The target was a bacterial methylated-DNA--[protein]-cysteine S-methyltransferase, an enzyme that repairs alkylated DNA, and the binder was a nanobody.

Target sequence: MNYHIIFANTFGDAAIIHRENPFSLLKVLLPCADRASLLQSAEREEWGKAASHPNVTVTAIAESLADYFRGRPLRIPWEWMDMRSLTELQQSVLRAVADIPYGSVSAYKDVAAAIGCPRASRFVGTTVAKNPFPILIPCHRVVRSDGSIGQFGGGTEMKRRLIELEAENAPA

Starting nanobody: QVQLVESGGGLVQPGGRLRLSCAASGFTFGFAGMQWYRQSPGTERELVAAIGISGTDTDYGDSVKGRFTISRDNAKTTVYLEMNSLKPEDTATYYCSANRLGRQYWGRGTQVTVSS

A model of the two together, with the target as the first chain:
């Protein structure tokens, strides 16, 4: 049984999809300017029920995400993330993406080299497009080698805003 | 504000060499792919050399391959163009350019004149 929490942040309304008993995170939905657009960003059966009593863990994660959109780094809650829909190689891509520091970017081909597959930059691109946990796993930090921004589930303008938010708030 | 300041241009004889520098400021240098372009009066601006955000990807215009080398020093936020075996047809204004997250920025240019 899936549950969700919707939370406001400086980029709009975002959401977390999760399960209970045991607790696990299934998906983060990127901010949308309006609630209707947010609701259309996932399938009806993925949404499940609104959480009727605040789960302490998902509430804390939503607060960390809201703080992230204000420019604060976050800790990746690996222990709760359900990664079973991804292959081992896809998971290695997302772990390499997670190693990109706050306020930095890497090229798709550099991520491919980091996982020992230097010719696999297209695979890296398709894997980050399937990232169920954007923001938590910072796929927005992956750009093209020539400095062009690349694709992003929330659109290229949001990707640019996220990269610039981090650059403005990173230590000098 | 993004600033790109070229230096190192000048007058040189055919077969000579020059090193252009482009000092960058006002942005996170590691976010930008860097390029050198050139333009002669009455022509379109043409790509001379490009270097990727990590410094490992390079590309060159056909007329300069083997003669010019682009490099970058991220600690000094500077991109370089080493120009060897210069020819009169290399005479142009050379512009530093940054592709920062899909947005293009330009320096004011530095003149290179190859003449006997």

The site on the target comprised two loops, G103 to A107 and V143 to I149, flanked by the helical residues K109, D110, R160, I163, E164 and A167. Numbering runs sequentially along each chain, without an antibody scheme. All structures and effects on binding here were computed predictions, and none was measured.

The first candidate, G30→M/F31→Y in CDR1, was predicted to stick less tightly than the starting design, which remained the incumbent. F31 had rested on the target's G103, S104, V105, I163 and A167. Tyrosine added a hydrogen bond to the G103 backbone but no longer lay against S104, which M30 now touched. The two larger side chains may have competed for room.

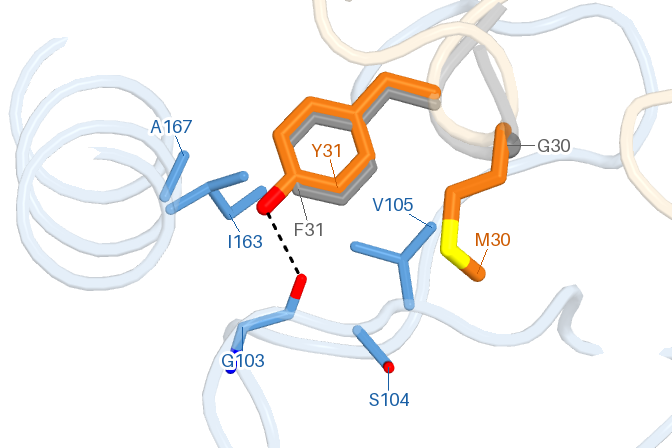
F31→Y and G30→M beside the target's G103, S104, V105, I163 and A167, with old side chains gray, new ones orange and target residues blue. Throughout, dashed lines are the polar contacts of just the one model drawn; the text goes by what most predictions agree on, which may be fewer bonds.

With G52→Y/G102→S, binding was expected to fall far below the incumbent's, and the complex could not be modelled reliably. G52 in CDR2 had grazed the target's S145, while G102 in CDR3 had made a backbone hydrogen bond with its G147. Glycine permits close approaches and unusual backbone angles, and either swap could have cost that freedom.

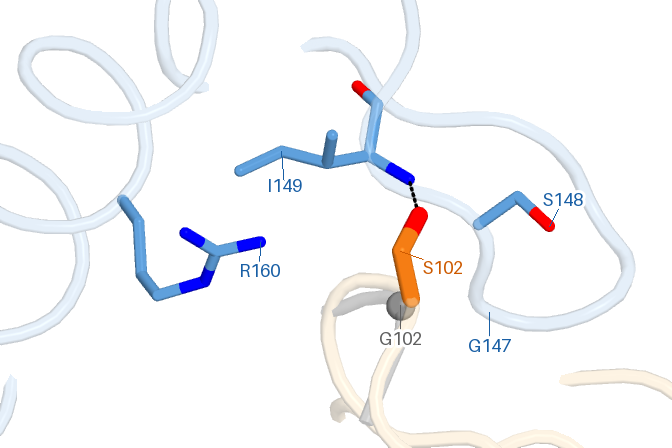
G102→S near the target's G147, S148, I149 and R160.

The modelled grip of G52→N/D57→E was much looser. N52 leaned on the target's S145, and E57 kept the salt bridge to K109, but the aspartate's hydrogen bond to S145 was gone. The binder's I53 also left the target's S106. Keeping the charge was apparently not enough to preserve the fit of CDR2.

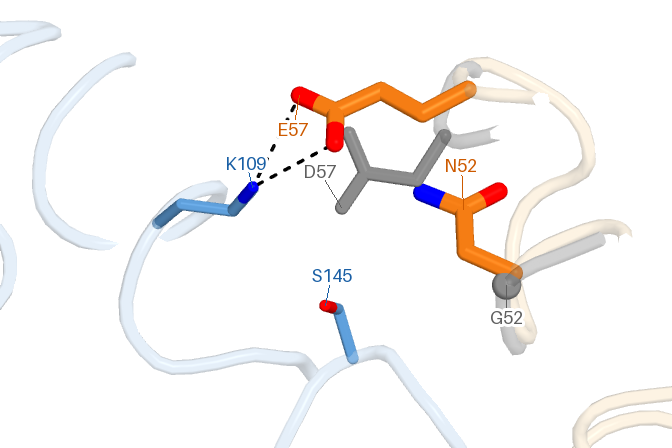
D57→E and G52→N with the target's K109 and S145.

Applying G33→T/S54→T sent predicted binding sharply down and left no trustworthy placement. G33 in CDR1 had skimmed the target's S145 to G147, and S54 in CDR2 had only brushed D110. A branched side chain so near the target's loop might have crowded it, though neither threonine was tried alone.

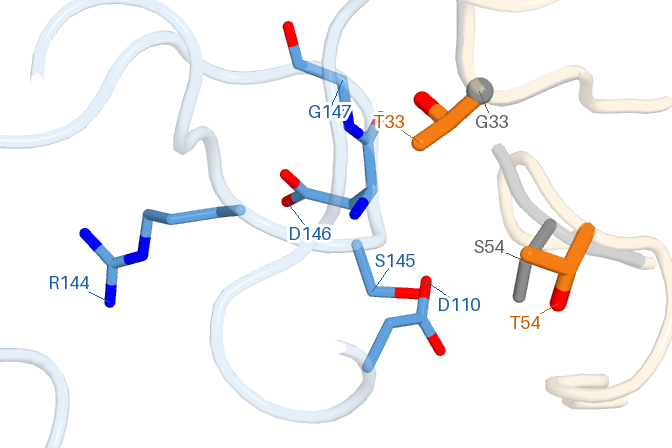
G33→T and S54→T laid onto the earlier pose, near the target's D110 and R144 to G147.

S54→K/D57→I was predicted to make the nanobody stick far less tightly, again with its position uncertain. A lysine near the target's D110 could in principle form a salt bridge. Isoleucine, however, could replace neither D57's charge pairing with the target's K109 nor its hydrogen bond to S145.

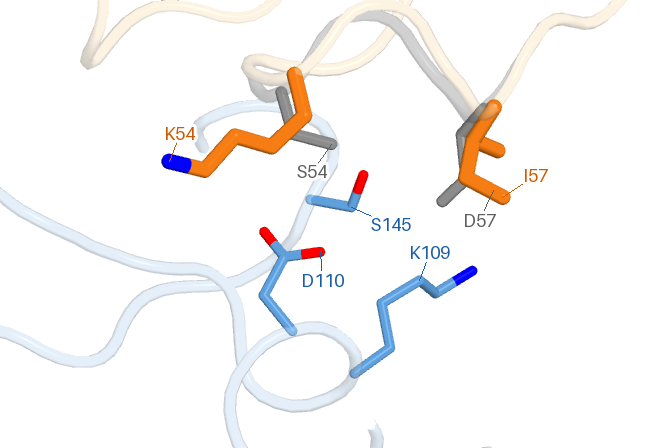
D57→I and S54→K laid onto the earlier pose, with the target's K109, D110 and S145.

For F31→Y/Q35→K, binding was expected to increase, and this candidate became the incumbent. Y31 kept all of phenylalanine's contacts, including the target's S104, and hydrogen-bonded to the G103 backbone. Q35 had scarcely reached the target's D146, and K35 found no stable partner. The hydroxyl offered the most visible explanation, but tyrosine had fared worse alongside M30, so the accompanying swap mattered.

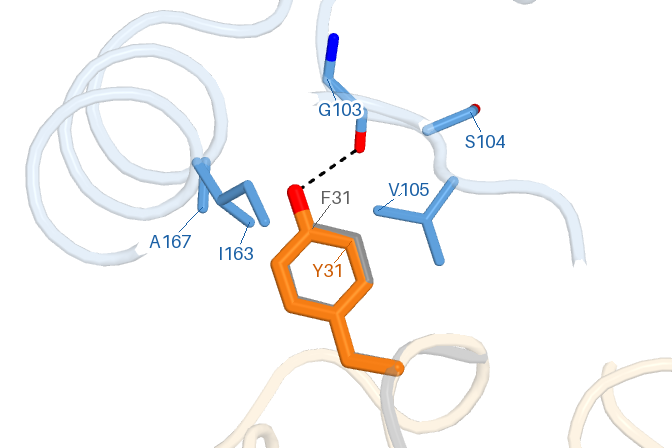
F31→Y against the target's G103, S104, V105, I163 and A167.

T56→K/L101→T had a much weaker predicted grip and no dependable binding geometry. T56 in CDR2 had been marginal, just reaching the target's D110. L101 in CDR3 had lain against the target's I163 while its backbone hydrogen-bonded to G147 and R160. A short, polar threonine would plausibly cover that greasy spot poorly.

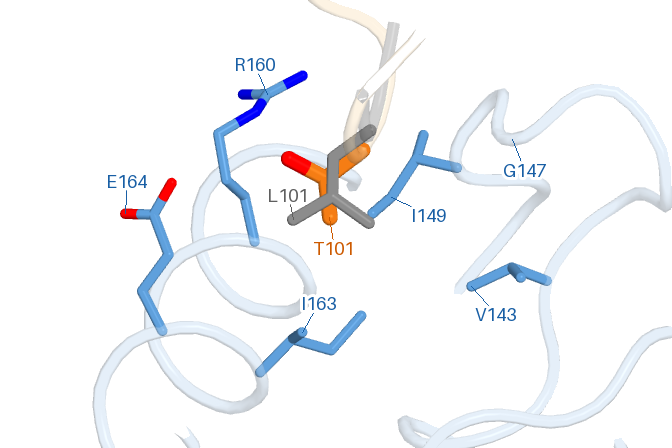
L101→T among the target's V143, G147, I149, R160, I163 and E164.

When I53→L/D57→G was applied, computed binding went down. L53 kept the backbone hydrogen bond to the target's S145 but gave up isoleucine's contacts with S106 and A107. G57 lost both the K109 salt bridge and the hydrogen bond to S145. A new hydrogen bond from the binder's S54 to the target's D110, and closer contact between its N99 and the target's D146, evidently did not compensate.

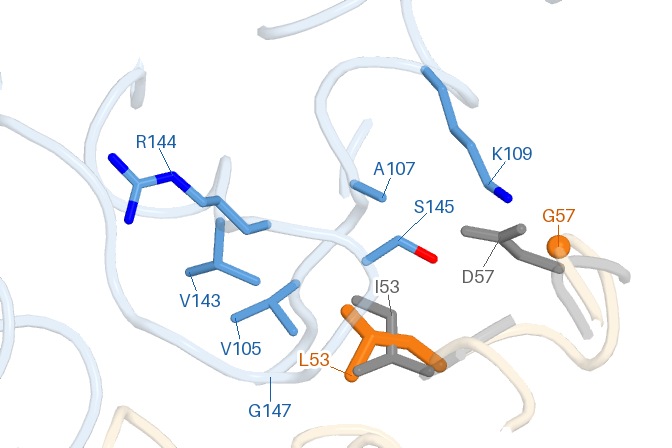
I53→L and D57→G with the target's V105, A107, K109 and S145.

G52→A/S54→T was predicted to weaken binding greatly, though it added only a methyl group at each position. A52 pressed against the target's S145, T54 stayed at the fringe of D110, and the binder's D57 lost its hydrogen bond to S145. That bond had also vanished in the N52 candidate, suggesting that a side chain at 52 disturbed it.

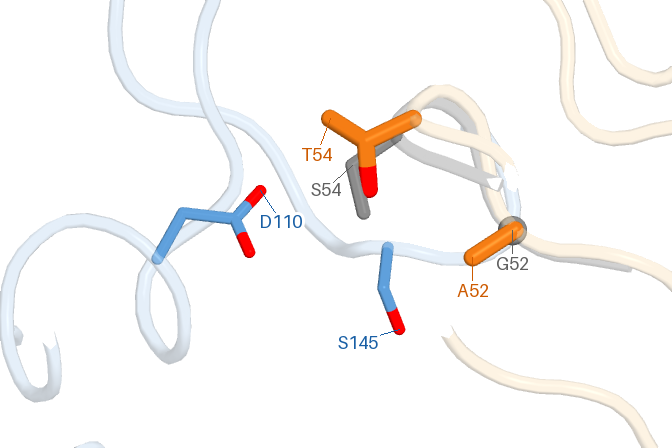
G52→A and S54→T beside the target's D110 and S145.

Once L101→I/R103→S was in place, expected binding dropped well below the incumbent's. I101 kept the backbone hydrogen bonds and the contact with the target's I163, and also reached E164. S103 lost touch with the target, removing a positive charge from beside its R160, while the binder's I53 eased off the target's S145. These modest changes did not explain so large a fall.

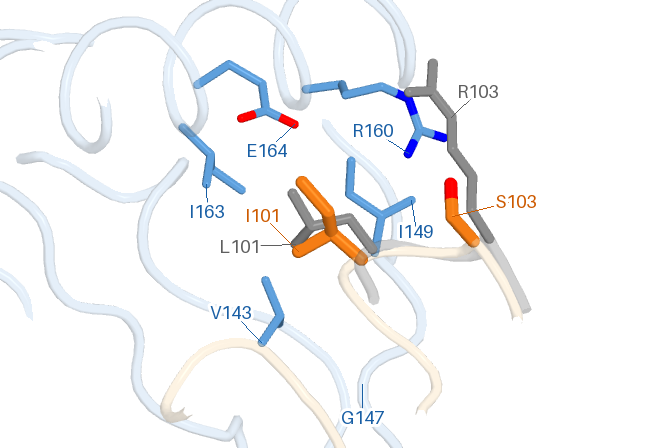
L101→I and R103→S, with the target's G147, I149, R160, I163 and E164.

The predicted hold of Y31→M/N99→K was far looser. M31 retained only the target's V105 and I163, losing the G103 hydrogen bond. K99 in CDR3 traded asparagine's hydrogen bond to the target's D146 backbone for a salt bridge with that residue. The binder's L101 gained contacts and its I53 lost one. The new charge pair seemingly could not make up for losing the ring and the amide.

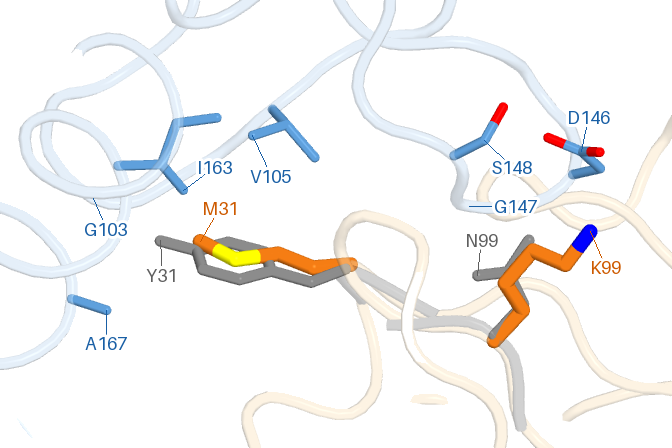
Y31→M and N99→K with the target's G103, V105, D146, G147, S148 and I163.

With G30→S/R100→Y, computed binding went up, and the incumbent now carried both swaps along with Y31 and K35. S30, like glycine, only grazed the target's V105. Y100 replaced arginine's salt bridge to the target's E164 with a hydrogen bond. The binder's R103 took over the pairing with E164, and its N99 settled against the target's D146. CDR3 may have fitted better with fewer positive charges near the target's R160, although S30 could also have contributed.

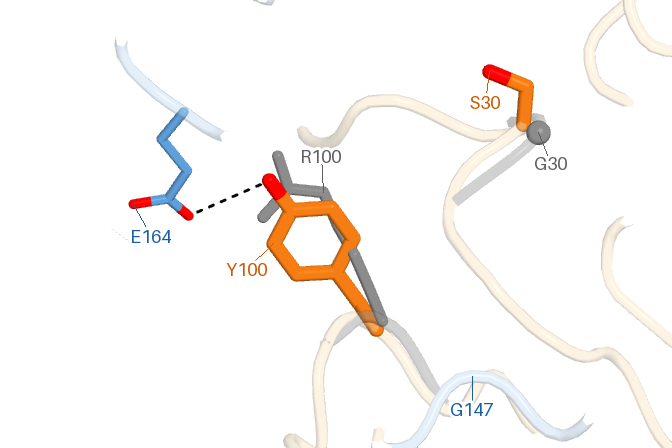
R100→Y and G30→S, with the target's G147 and E164.

Put simply, D57→W/N99→S left the nanobody sticking much less tightly in the prediction. W57 hardly engaged the target's K109 or S145. S99 kept the hydrogen bond to the D146 backbone but was too small to rest against D146 and G147. Elsewhere the binder's Y100 let go of the target's E164 and its R103 moved off R160, losses that a hydrogen bond from S54 to the target's D110 did not appear to offset.

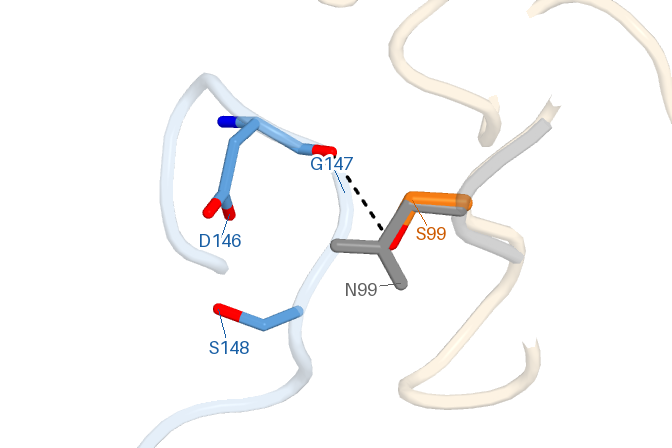
N99→S beside the target's D146, G147 and S148.

T28→M/Y31→Q was expected to bind far more weakly than the incumbent. M28 in CDR1 reached the target's A167 more fully than threonine had. Q31 preserved the G103 hydrogen bond but lay against V105 alone, and in CDR3, N99 and Y100 loosened from the target's D146 and E164. The hydrogen bond seemed insufficient without the ring's broad coverage.

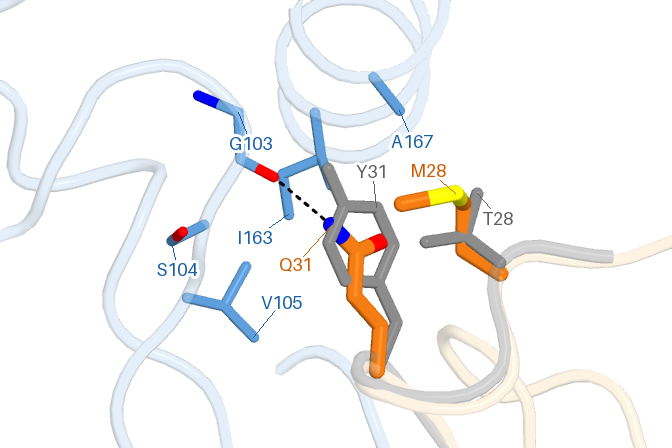
Y31→Q and T28→M with the target's G103, S104, V105, I163 and A167.

Y31→R/I53→V gave a far looser predicted grip, with no credible arrangement of the complex. Arginine put a flexible, charged chain where tyrosine had covered the target's V105, I163 and A167. Valine shortened the side chain that had spanned the target's S106, A107 and S145. Either could have undermined the fit.

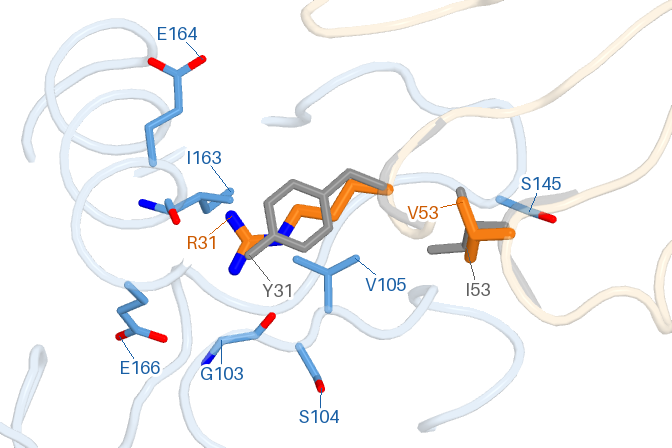
Y31→R and I53→V laid onto the earlier pose, with the target's G103, V105, S145, I163 and E164.

Introducing I53→R/G102→R drove computed binding steeply down, and the model could not settle on a placement. Both original residues had hydrogen-bonded backbone to backbone with the target, I53 to S145 and G102 to G147. Such pairing demands a close approach, which long, charged side chains may have prevented.

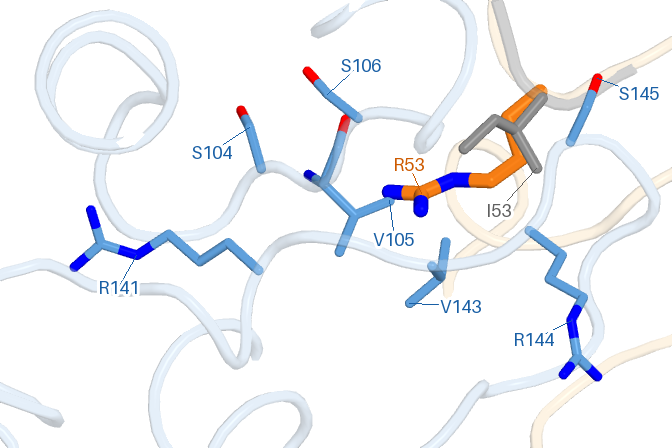
I53→R laid onto the earlier pose, near the target's V105, S106, R141, R144 and S145.

S54→G/L101→E was predicted to stick far less tightly, and its docking was likewise unresolved. S54 had made little contact with the target's D110. The likelier problem was glutamate, which would bring a negative charge against the target's hydrophobic I163 and close to its acidic E164.

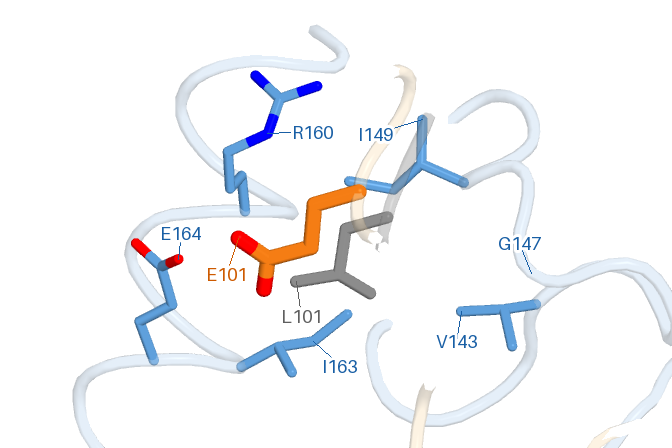
L101→E laid onto the earlier pose, among the target's V143, I149, R160, I163 and E164.

For G52→H/N99→Q, expected binding decreased. H52 touched and hydrogen-bonded to the target's S145, but the binder's D57 lost its own bond there and eased away from K109, and I53 left S106. Q99 lay against the target's G147 and S148 without the D146 backbone bond, while the binder's R103 gained a salt bridge to E157. Histidine's hydrogen bond may explain why this fall was milder than with the other swaps at 52.

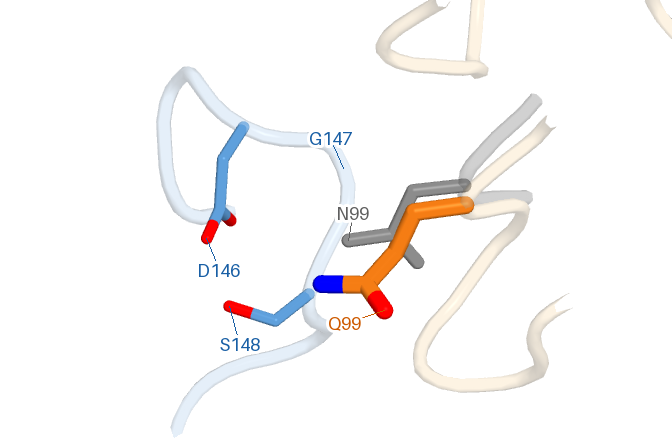
N99→Q beside the target's D146, G147 and S148.

The best design overall was therefore G30→S/F31→Y/Q35→K/R100→Y, predicted to bind far better than the start, with a confidently modelled interface.

Final nanobody: QVQLVESGGGLVQPGGRLRLSCAASGFTFSYAGMKWYRQSPGTERELVAAIGISGTDTDYGDSVKGRFTISRDNAKTTVYLEMNSLKPEDTATYYCSANYLGRQYWGRGTQVTVSS

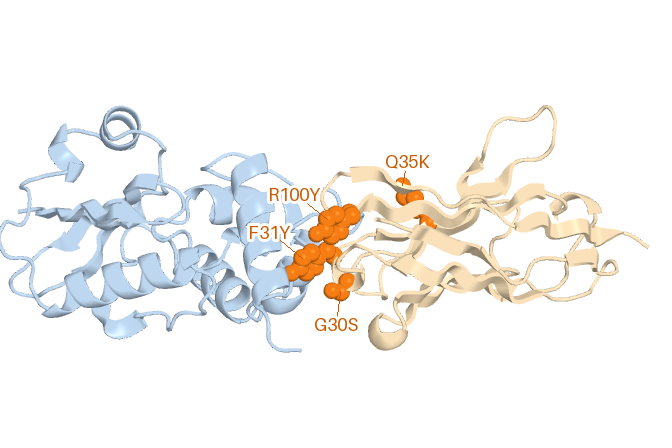
The whole final complex, with the target pale blue, the binder pale orange and side chains that differ from the start as orange spheres.

Since the swaps came in pairs, preferences at single positions remained inferences. The predictions favored a binder that followed the target's S145 to G147 loop closely, through backbone hydrogen bonds from I53, L101 and G102 and a compact amide at N99. Binder position 31 suited an aromatic ring over the target's V105, I163 and A167, with a hydroxyl for its G103. Position 53 suited isoleucine against the target's S106 and A107, 101 suited leucine against I163, and 57 suited a short acid reaching both K109 and S145. The target's E164 was best met by the binder's Y100 and R103 together.

The predictions argued against adding side chains at the binder's G33, G52 and G102, removing the ring at 31, replacing D57, or putting polar or charged groups at 53 and 101. A new contact was generally a poor trade when established ones were lost with it.